An isoleucine in a surface loop of molybdopterin converting factor subunit 1, from Oceanospirillales, lies where both chains of an antibody Fv meet this target. In the starting design, the heavy chain hydrogen-bonds to its backbone while the light chain gathers hydrophobic residues around it. Nothing here rests on experiment, since every structure and outcome is computed.

Target sequence: MKVIFFAALKEQLATAELELTTEQASSIDSVAQLKHYLIGQNPAWQPHLDKPNILCAVNQTIVNNPEHSLKYGDEVAFFPPVTGG

Starting design: VH: EVQLLESGGGVVQPGGSLRLSCAASGFTKNKNLMNWVRQAPGRGLEWVSAISHSGYVIYYADSVKGRFTISRDNSKNTLYLQMNSLRAEDTAVYYCAKEGERKGKKIEIELIQYWGQGTLVTVSS VL: DIVMTQSPLSLPVTPGEPASISCRSSQSLLVIFGVNLLDWYLQKPGQSPQLLIYLASKRASGVPDRFSGSGSGTDFTLKISRVEAEDVGVYYCMQPLSYPLTFGQGTRLEIK

Folding the sequences together gives this model.
């Protein structure tokens, strides 16, 4: 499972992307569970990633249900709203 | 075909409690978020709370945090709102609202689409 | 919290004339792919709210084409090209971007 961070979120986390192994992703079935896992691995991410206006795209499709299903091969992006040009 | 039916409204004194119910029927997919939205007499709409299908993701408006508890029973297709420590400013019609999916190019989101008829809660001494 | 501000709050209209309602958000509702997360609802007298417009500009099923939505970022407009008697009620904009979900104050459209 590939996770990508865009715009200000990428800079706030000092991370552009990461790859989860099959074992790491085995208990991750939804967007909400993925966020929980990522914050558990890096608690300093919580104030940036757990903001109510952080958006998600799964396989280049914007989703907003926190229980949107995920599977091992998915590409998941997190990003803030667009901030001007 | 698709219906949301609220019940449990009534008149209570300040500090009292009520439990609202919303029965959902006619939905073929039921993984959507459910919401409570209220409207004080002569006033606008105010979102109150939302709960995910599994019940693990829950949101509350600041005005109700610690006093209201949202829950759902998926085996009965029913949404609940337990209201404790009621205040005069909680007087409103309470709507059950269900999200529906909207698909488009590169978008697959859920938006509040279905509304019940509302149930009136009056908090009065 | 994202504050949604509507104007006007009261809108008397002669039947057959156009109407325009403004909604402004305290934060941008524009997301990637040019998508704006802004919805419009109508509450007719004695009824529950109903969805009119979603994603700023898309009409919900069964909504007449005299209703149109436009705008981007923080400024949005709902237009009715020719108001009919059945269009009376209170119009609300709402942002589904972040919790808490927030509505504008409402615009009461009345026949004068």
């Amino acid at each position: 499972m590939k996770v990508i961070f865009f715009a200000a979120l990428k800079e706030q986390l000092a991370t552009a992307e990461l790859e989860l192994t099959t074992e790491q992703a085995s208990s991750i079935d939804s967007v909400a569970q993925l966020k929980h896992y990522l914050i558990g691995q890096n608690p300093a991410w919580q104030p940036h990633l757990d903001k109510p206006n952080i958006l998600c795209a799964v396989n280049q499709t914007i989703v907003n249900n926190p229980e949107h299903s995920l599977k091992y091969g998915d590409e998941v992006a997190f990003f803030p709203p667009v901030t001007g040009g | 075909e698709v219906q949301l039916l609220e019940s449990g409204g009534g008149v209570v004194q300040p500090g009292g409690s009520l439990r609202l119910s919303c029965a959902a029927s006619g939905f073929t997919k039921n993984k959507n978020l459910m919401n409570w939205v209220r409207q004080a007499p002569g006033r606008g709409l105010e979102w109150v709370s939302a709960i995910s299908h599994s019940g693990y993701v829950i949101y509350y408006a600041d005005s109700v945090k610690g006093r209201f508890t949202i829950s759902r029973d998926n085996s009965k297709n029913t949404l609940y709102l337990q209201m404790n420590s009621l205040r005069a400013e909680d007087t409103a019609v309470y709507y059950c609202a269900k999200e529906g999916e909207r698909k488009g190019k590169k978008i697959e989101i859920e938006l509040i689409q279905y509304w019940g008829q509302g149930t009136l809660v009056t908090v009065s001494s | 919290d994202i504050v949604m501000t509507q104007s006007p709050l009261s809108l008397p209209v002669t039947p057959g004339e156009p109407a325009s309602i403004s909604c402004r958000s305290s934060q941008s509702l524009l997301v990637i792919f040019g998508v704006n997360l802004l919805d419009w609802y109508l509450q007719k007298p004695g009824q529950s709210p109903q969805l009119l417009i979603y994603l700023a500009s898309k009409r919900a099923s069964g909504v007449p084409d005299r209703f149109s939505g436009s705008g981007s970022g923080t400024d949005f407009t709902l237009k009715i090209s020719r108001v009919e008697a059945e269009d009376v009620g209170v119009y609300y904009c709402m942002q589904p971007l972040s919790y808490p979900l927030t509505f504008g104050q409402g615009t009461r459209l009345e026949i004068k």

Binder residues carry H: or L: for the heavy or light chain and are numbered sequentially along each. Target residues, such as that isoleucine, I62, have no prefix.

The first round makes H:K106Y + L:I32P. The CDR-H3 lysine pairs backbone to backbone with I62, and the CDR-L1 isoleucine rests against I62 and F79. Predicted affinity is higher, and both changes enter the running best. Tyrosine and proline preserve those contacts and H:E108 gains H68, although L:L30 loses a backbone bond to V82 and L:V35 leaves I62. Proline may stiffen its loop, but neither change can be credited alone.

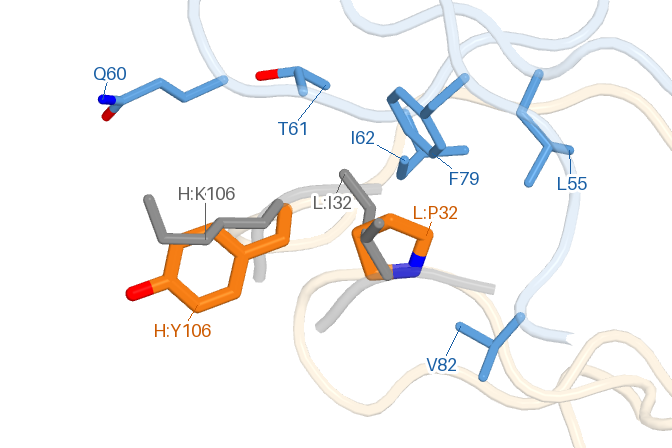
L:I32P and H:K106Y near I62, F79 and V82, with old side chains gray, new ones orange and target residues blue. Each close-up shows one of several predicted models, with close polar atoms joined by dashes; only those that persist from model to model count as bonds in the text.

Round two tries H:Y106L + L:P96R, replacing the tyrosine bonded to I62 and a CDR-L3 proline that grazes N64. The variant is far inferior by the score and is dropped. Its contacts are unchanged and offer no explanation; losing the aromatic ring or introducing a bulky charge could each be costly.

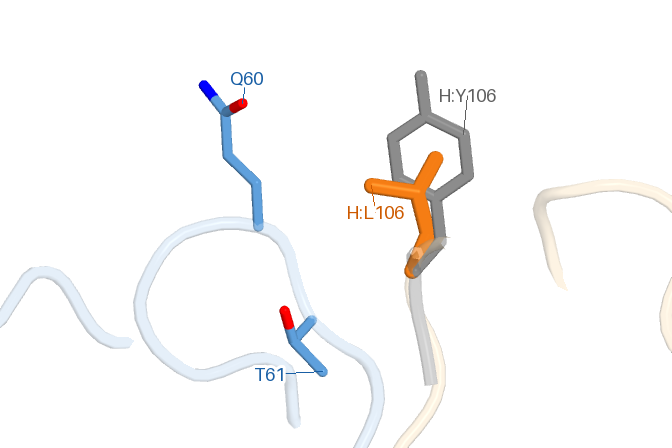
H:Y106L beside target Q60 and T61.

In round three, H:L33T + H:E110H alters a CDR-H1 leucine lying against N65 and P66 and a CDR-H3 glutamate that hydrogen-bonds to N64 and N65. Predicted affinity is lower. Threonine only brushes N65, while histidine keeps the backbone bond to N64 but loses the bond to N65. Both changes plausibly loosen the hold on this polar stretch.

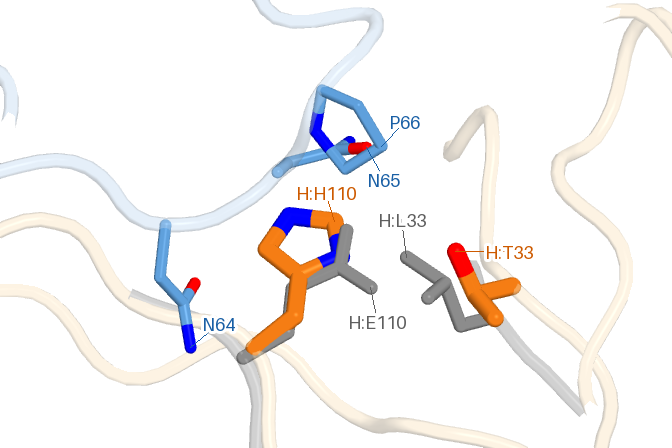
H:E110H and H:L33T with target N64, N65 and P66.

H:Y56F + L:S98A, in round four, removes hydroxyls from a CDR-H2 tyrosine that skims E67 and a CDR-L3 serine set against N53. The score is about level, so the running best stands. Phenylalanine meets A32 and alanine still contacts N53, suggesting that neither hydroxyl is essential.

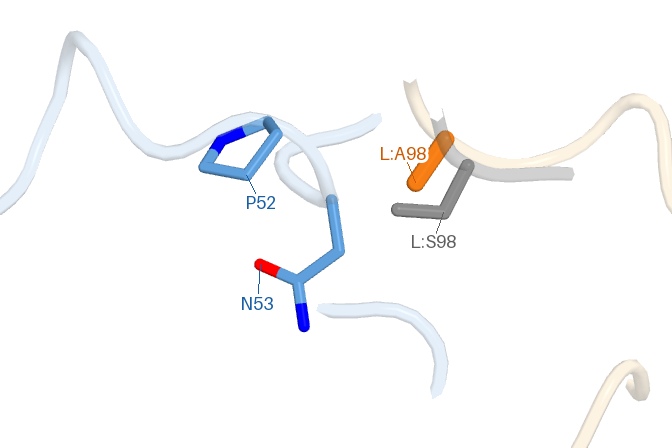
L:S98A beside target P52 and N53.

Round five brings H:I107D + L:P96L, where the isoleucine leans on I62 and the proline lightly touches N64. Predicted affinity hardly moves, and neither change is kept. Aspartate only grazes T61 and I62, and leucine has no lasting contact. Gains elsewhere, including a hydrogen bond from H:Y56 to H36, may offset the lost packing.

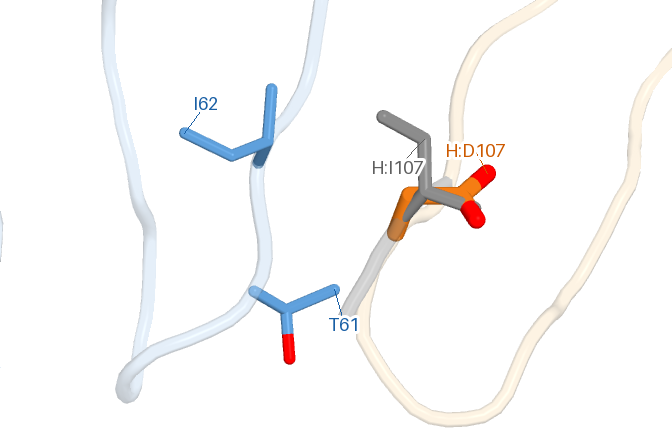
H:I107D next to target T61 and I62.

Round six, H:Q113E + L:L37F, changes residues in CDR-H3 and CDR-L1 that make no stable contact with the target. The design is superior by the score and becomes the running best. Glutamate remains out of contact, whereas phenylalanine reaches I62, and H:I109 shifts from I62 to V63. The larger ring probably fills space beside I62 that leucine leaves open, though an indirect contribution from the glutamate cannot be excluded.

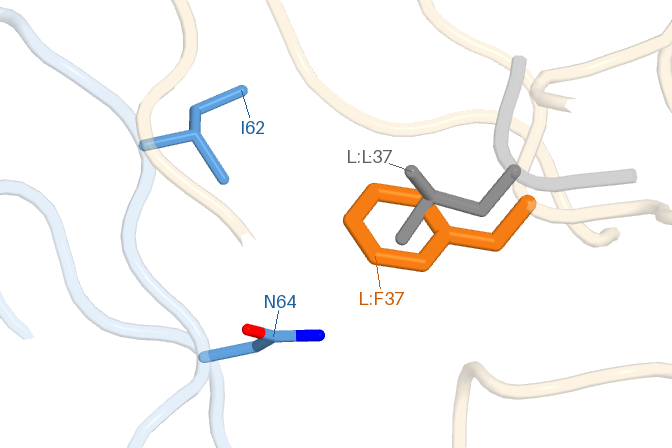
L:L37F with target I62 and N64.

In round seven, H:H53K + L:S98D replaces a CDR-H2 histidine whose backbone bonds to E67, along with the serine against N53. Predicted affinity is essentially unchanged, and the pair is set aside. Lysine retains the bond, as expected of a main-chain interaction. Aspartate adds a hydrogen bond to the N53 backbone while H:I109 loses V63; the new bond may barely repay the cost of stripping water from a carboxylate.

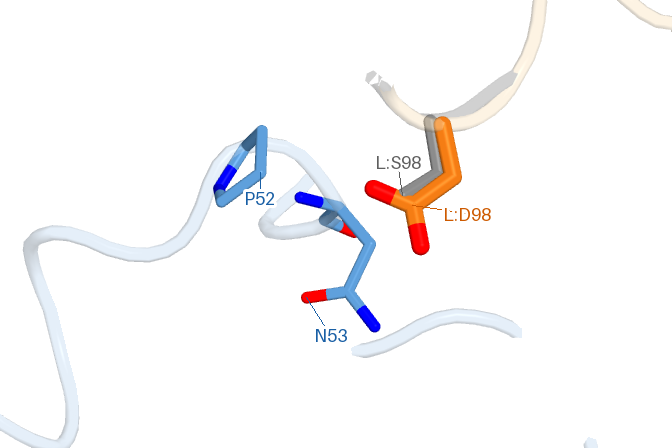
L:S98D beside target P52 and N53.

Round eight makes H:I107A + H:I109M in CDR-H3. The first isoleucine now only brushes T61 and I62, and the second sits against V63 and N64. Predicted affinity is much lower. Alanine keeps the faint contacts, but methionine holds only N64. A flexible, unbranched chain may fit poorly here, although the alanine could also unsettle the loop.

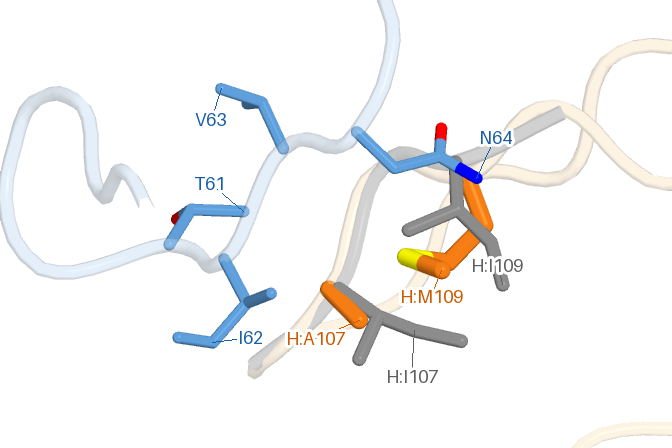
H:I109M and H:I107A along target T61 to N64.

H:I109S + L:Y99R follows in round nine, changing the same isoleucine on V63 and N64 and a CDR-L3 tyrosine at the edge of P52. By the score, this design is greatly inferior. Serine scarcely reaches N64, arginine stays marginal at P52, and both H:E108 on H68 and L:F37 on I62 lose their packing. The isoleucine may therefore also brace its neighbors.

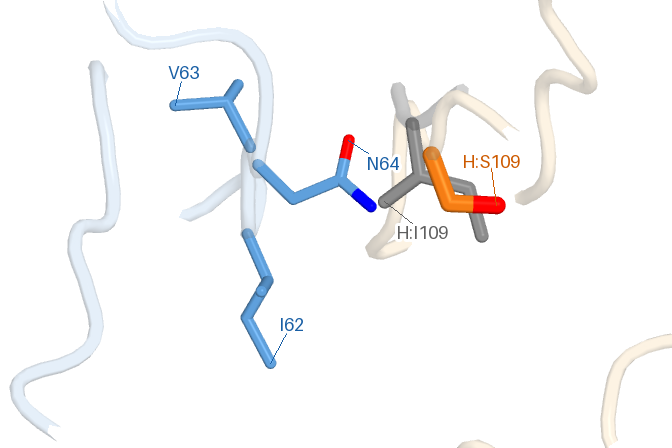
H:I109S facing target I62, V63 and N64.

Round ten shortens two side chains with H:Y56S + H:E110D. In the running best, the tyrosine contacts A32 and bonds to H36, and the glutamate bonds to N64 and N65. The result is comparable by the score and is not retained. Serine bonds to E67 instead, and aspartate keeps both hydrogen bonds while losing packing against N65. Set beside the histidine of round three, this suggests that the bond to N65 matters more than side-chain length.

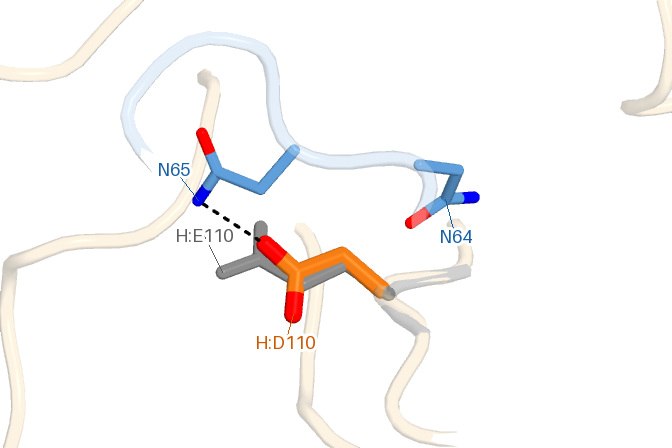
H:E110D with target N64 and N65.

In round eleven, H:Y106V + H:I107D changes the tyrosine paired with the I62 backbone and its neighbor, which skims T61 and I62. Predicted affinity is far lower, yet the contacts stay the same. Because the aspartate is tolerated in round five, albeit in another background, suspicion falls on valine. Together with round two, this hints at a role for the ring that the contacts do not reveal.

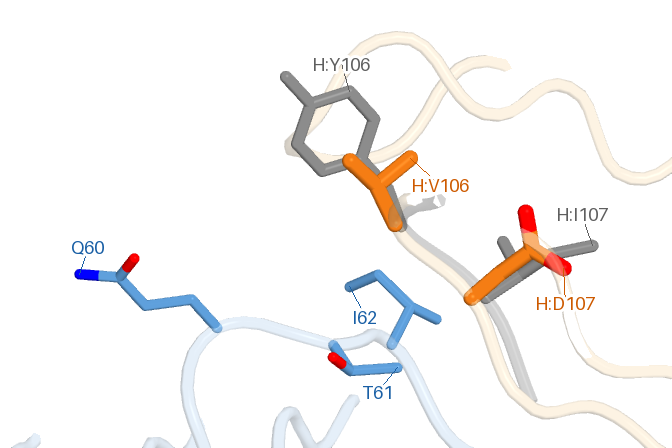
H:Y106V and H:I107D beside target Q60, T61 and I62.

Round twelve tests H:G55H + H:I109N, at a CDR-H2 glycine just touching E67 and the isoleucine on V63 and N64. The variant proves markedly inferior by the score. Histidine gains nothing, asparagine only grazes N64, and H:L33 and L:L97 lose contact with N65 and L55, respectively. A polar amide seems a poor substitute for isoleucine, and replacing glycine may also strain CDR-H2.

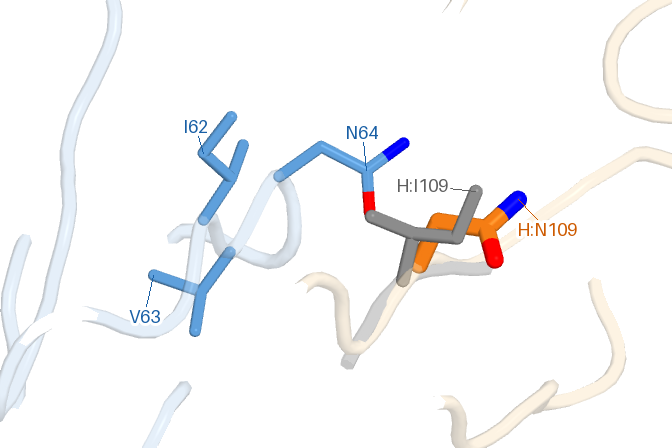
H:I109N facing target I62, V63 and N64.

Round thirteen introduces H:K31L + H:S52R. The CDR-H1 lysine lightly touches N65, while the CDR-H2 serine sits against E67 and hydrogen-bonds to it. Predicted affinity is sharply lower. Leucine makes no lasting contact, and arginine gives up E67 to bond with N64 and N65 and lie against N65 and P66, both of which H:L33 loses. The long side chain appears to displace useful packing despite its new bonds.

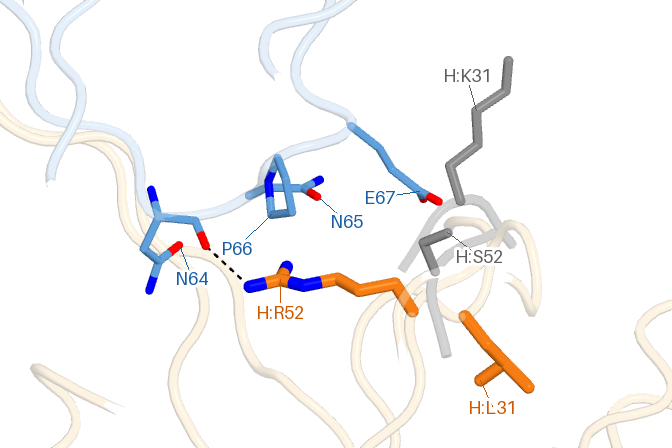
H:S52R and H:K31L along target N64 to E67.

In round fourteen, H:S54T + H:E108Q changes a CDR-H2 serine that bonds to E67 through backbone and side chain, and a glutamate that pairs with the I62 backbone and contacts H68. The score shows no real difference, and the running best stays. Those interactions all survive, and threonine adds packing on E67. The charge at H:108 thus seems dispensable.

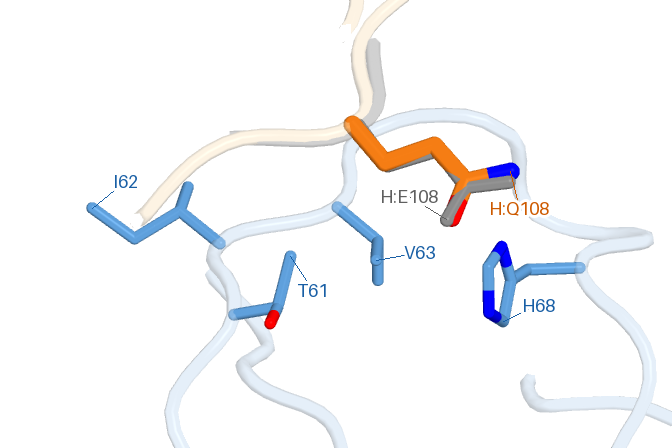
H:E108Q near target T61, I62, V63 and H68.

Round fifteen combines H:S54R + H:I109E, replacing that serine at E67 and the isoleucine on V63 and N64. Predicted affinity is lower. Arginine forms salt bridges with D29 and E67, but glutamate barely reaches N64 and H:E108 loses H68. The salt bridges may partly compensate for placing a charge at a hydrophobic position.

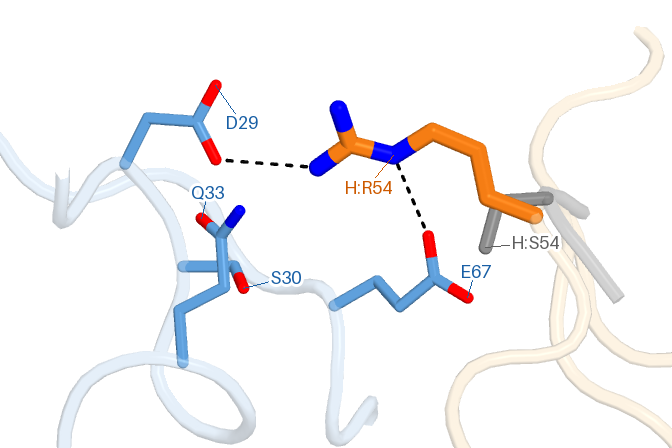
H:S54R with target D29, S30, Q33 and E67.

The best design overall comes from round six and carries H:K106Y + H:Q113E + L:I32P + L:L37F. Its predicted affinity is much higher than that of the start, and its interface is modelled with confidence.

Final design: VH: EVQLLESGGGVVQPGGSLRLSCAASGFTKNKNLMNWVRQAPGRGLEWVSAISHSGYVIYYADSVKGRFTISRDNSKNTLYLQMNSLRAEDTAVYYCAKEGERKGKYIEIELIEYWGQGTLVTVSS VL: DIVMTQSPLSLPVTPGEPASISCRSSQSLLVPFGVNFLDWYLQKPGQSPQLLIYLASKRASGVPDRFSGSGSGTDFTLKISRVEAEDVGVYYCMQPLSYPLTFGQGTRLEIK

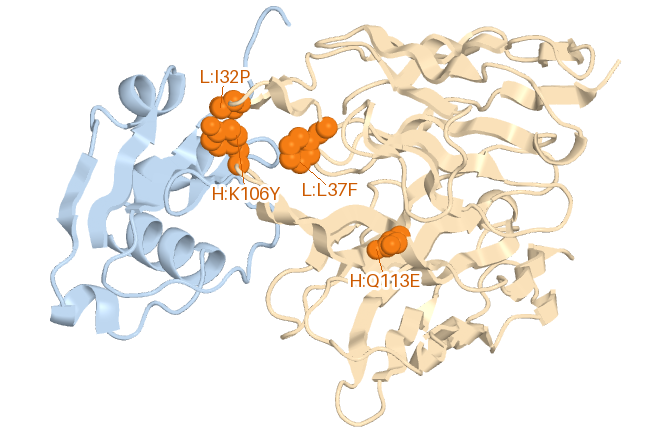
The final complex, with the target pale blue, the binder pale orange and side chains that differ from the start as orange spheres.

The predictions favor a binder that holds I62 in two ways: backbone pairing from H:106 and H:108, and hydrophobic cover from L:V31, L:P32, L:F33 and L:F37. Tyrosine is preferred at H:106, where designs with leucine or valine fare badly. H:109 appears to need isoleucine against V63 and N64, since every design with methionine, serine, asparagine or glutamate there has lower predicted affinity, though each also carries a second change.

Along the polar stretch from N64 to E67, the predictions favor leucine at H:33, an acidic hydrogen-bond acceptor at H:110, and small hydroxyl side chains at H:52 and H:54 around E67. The side chains at H:53, H:56, H:108 and L:98 tolerate the substitutions tried. Bulky or charged replacements that disturb existing packing are best avoided, even when the design gains hydrogen bonds or salt bridges.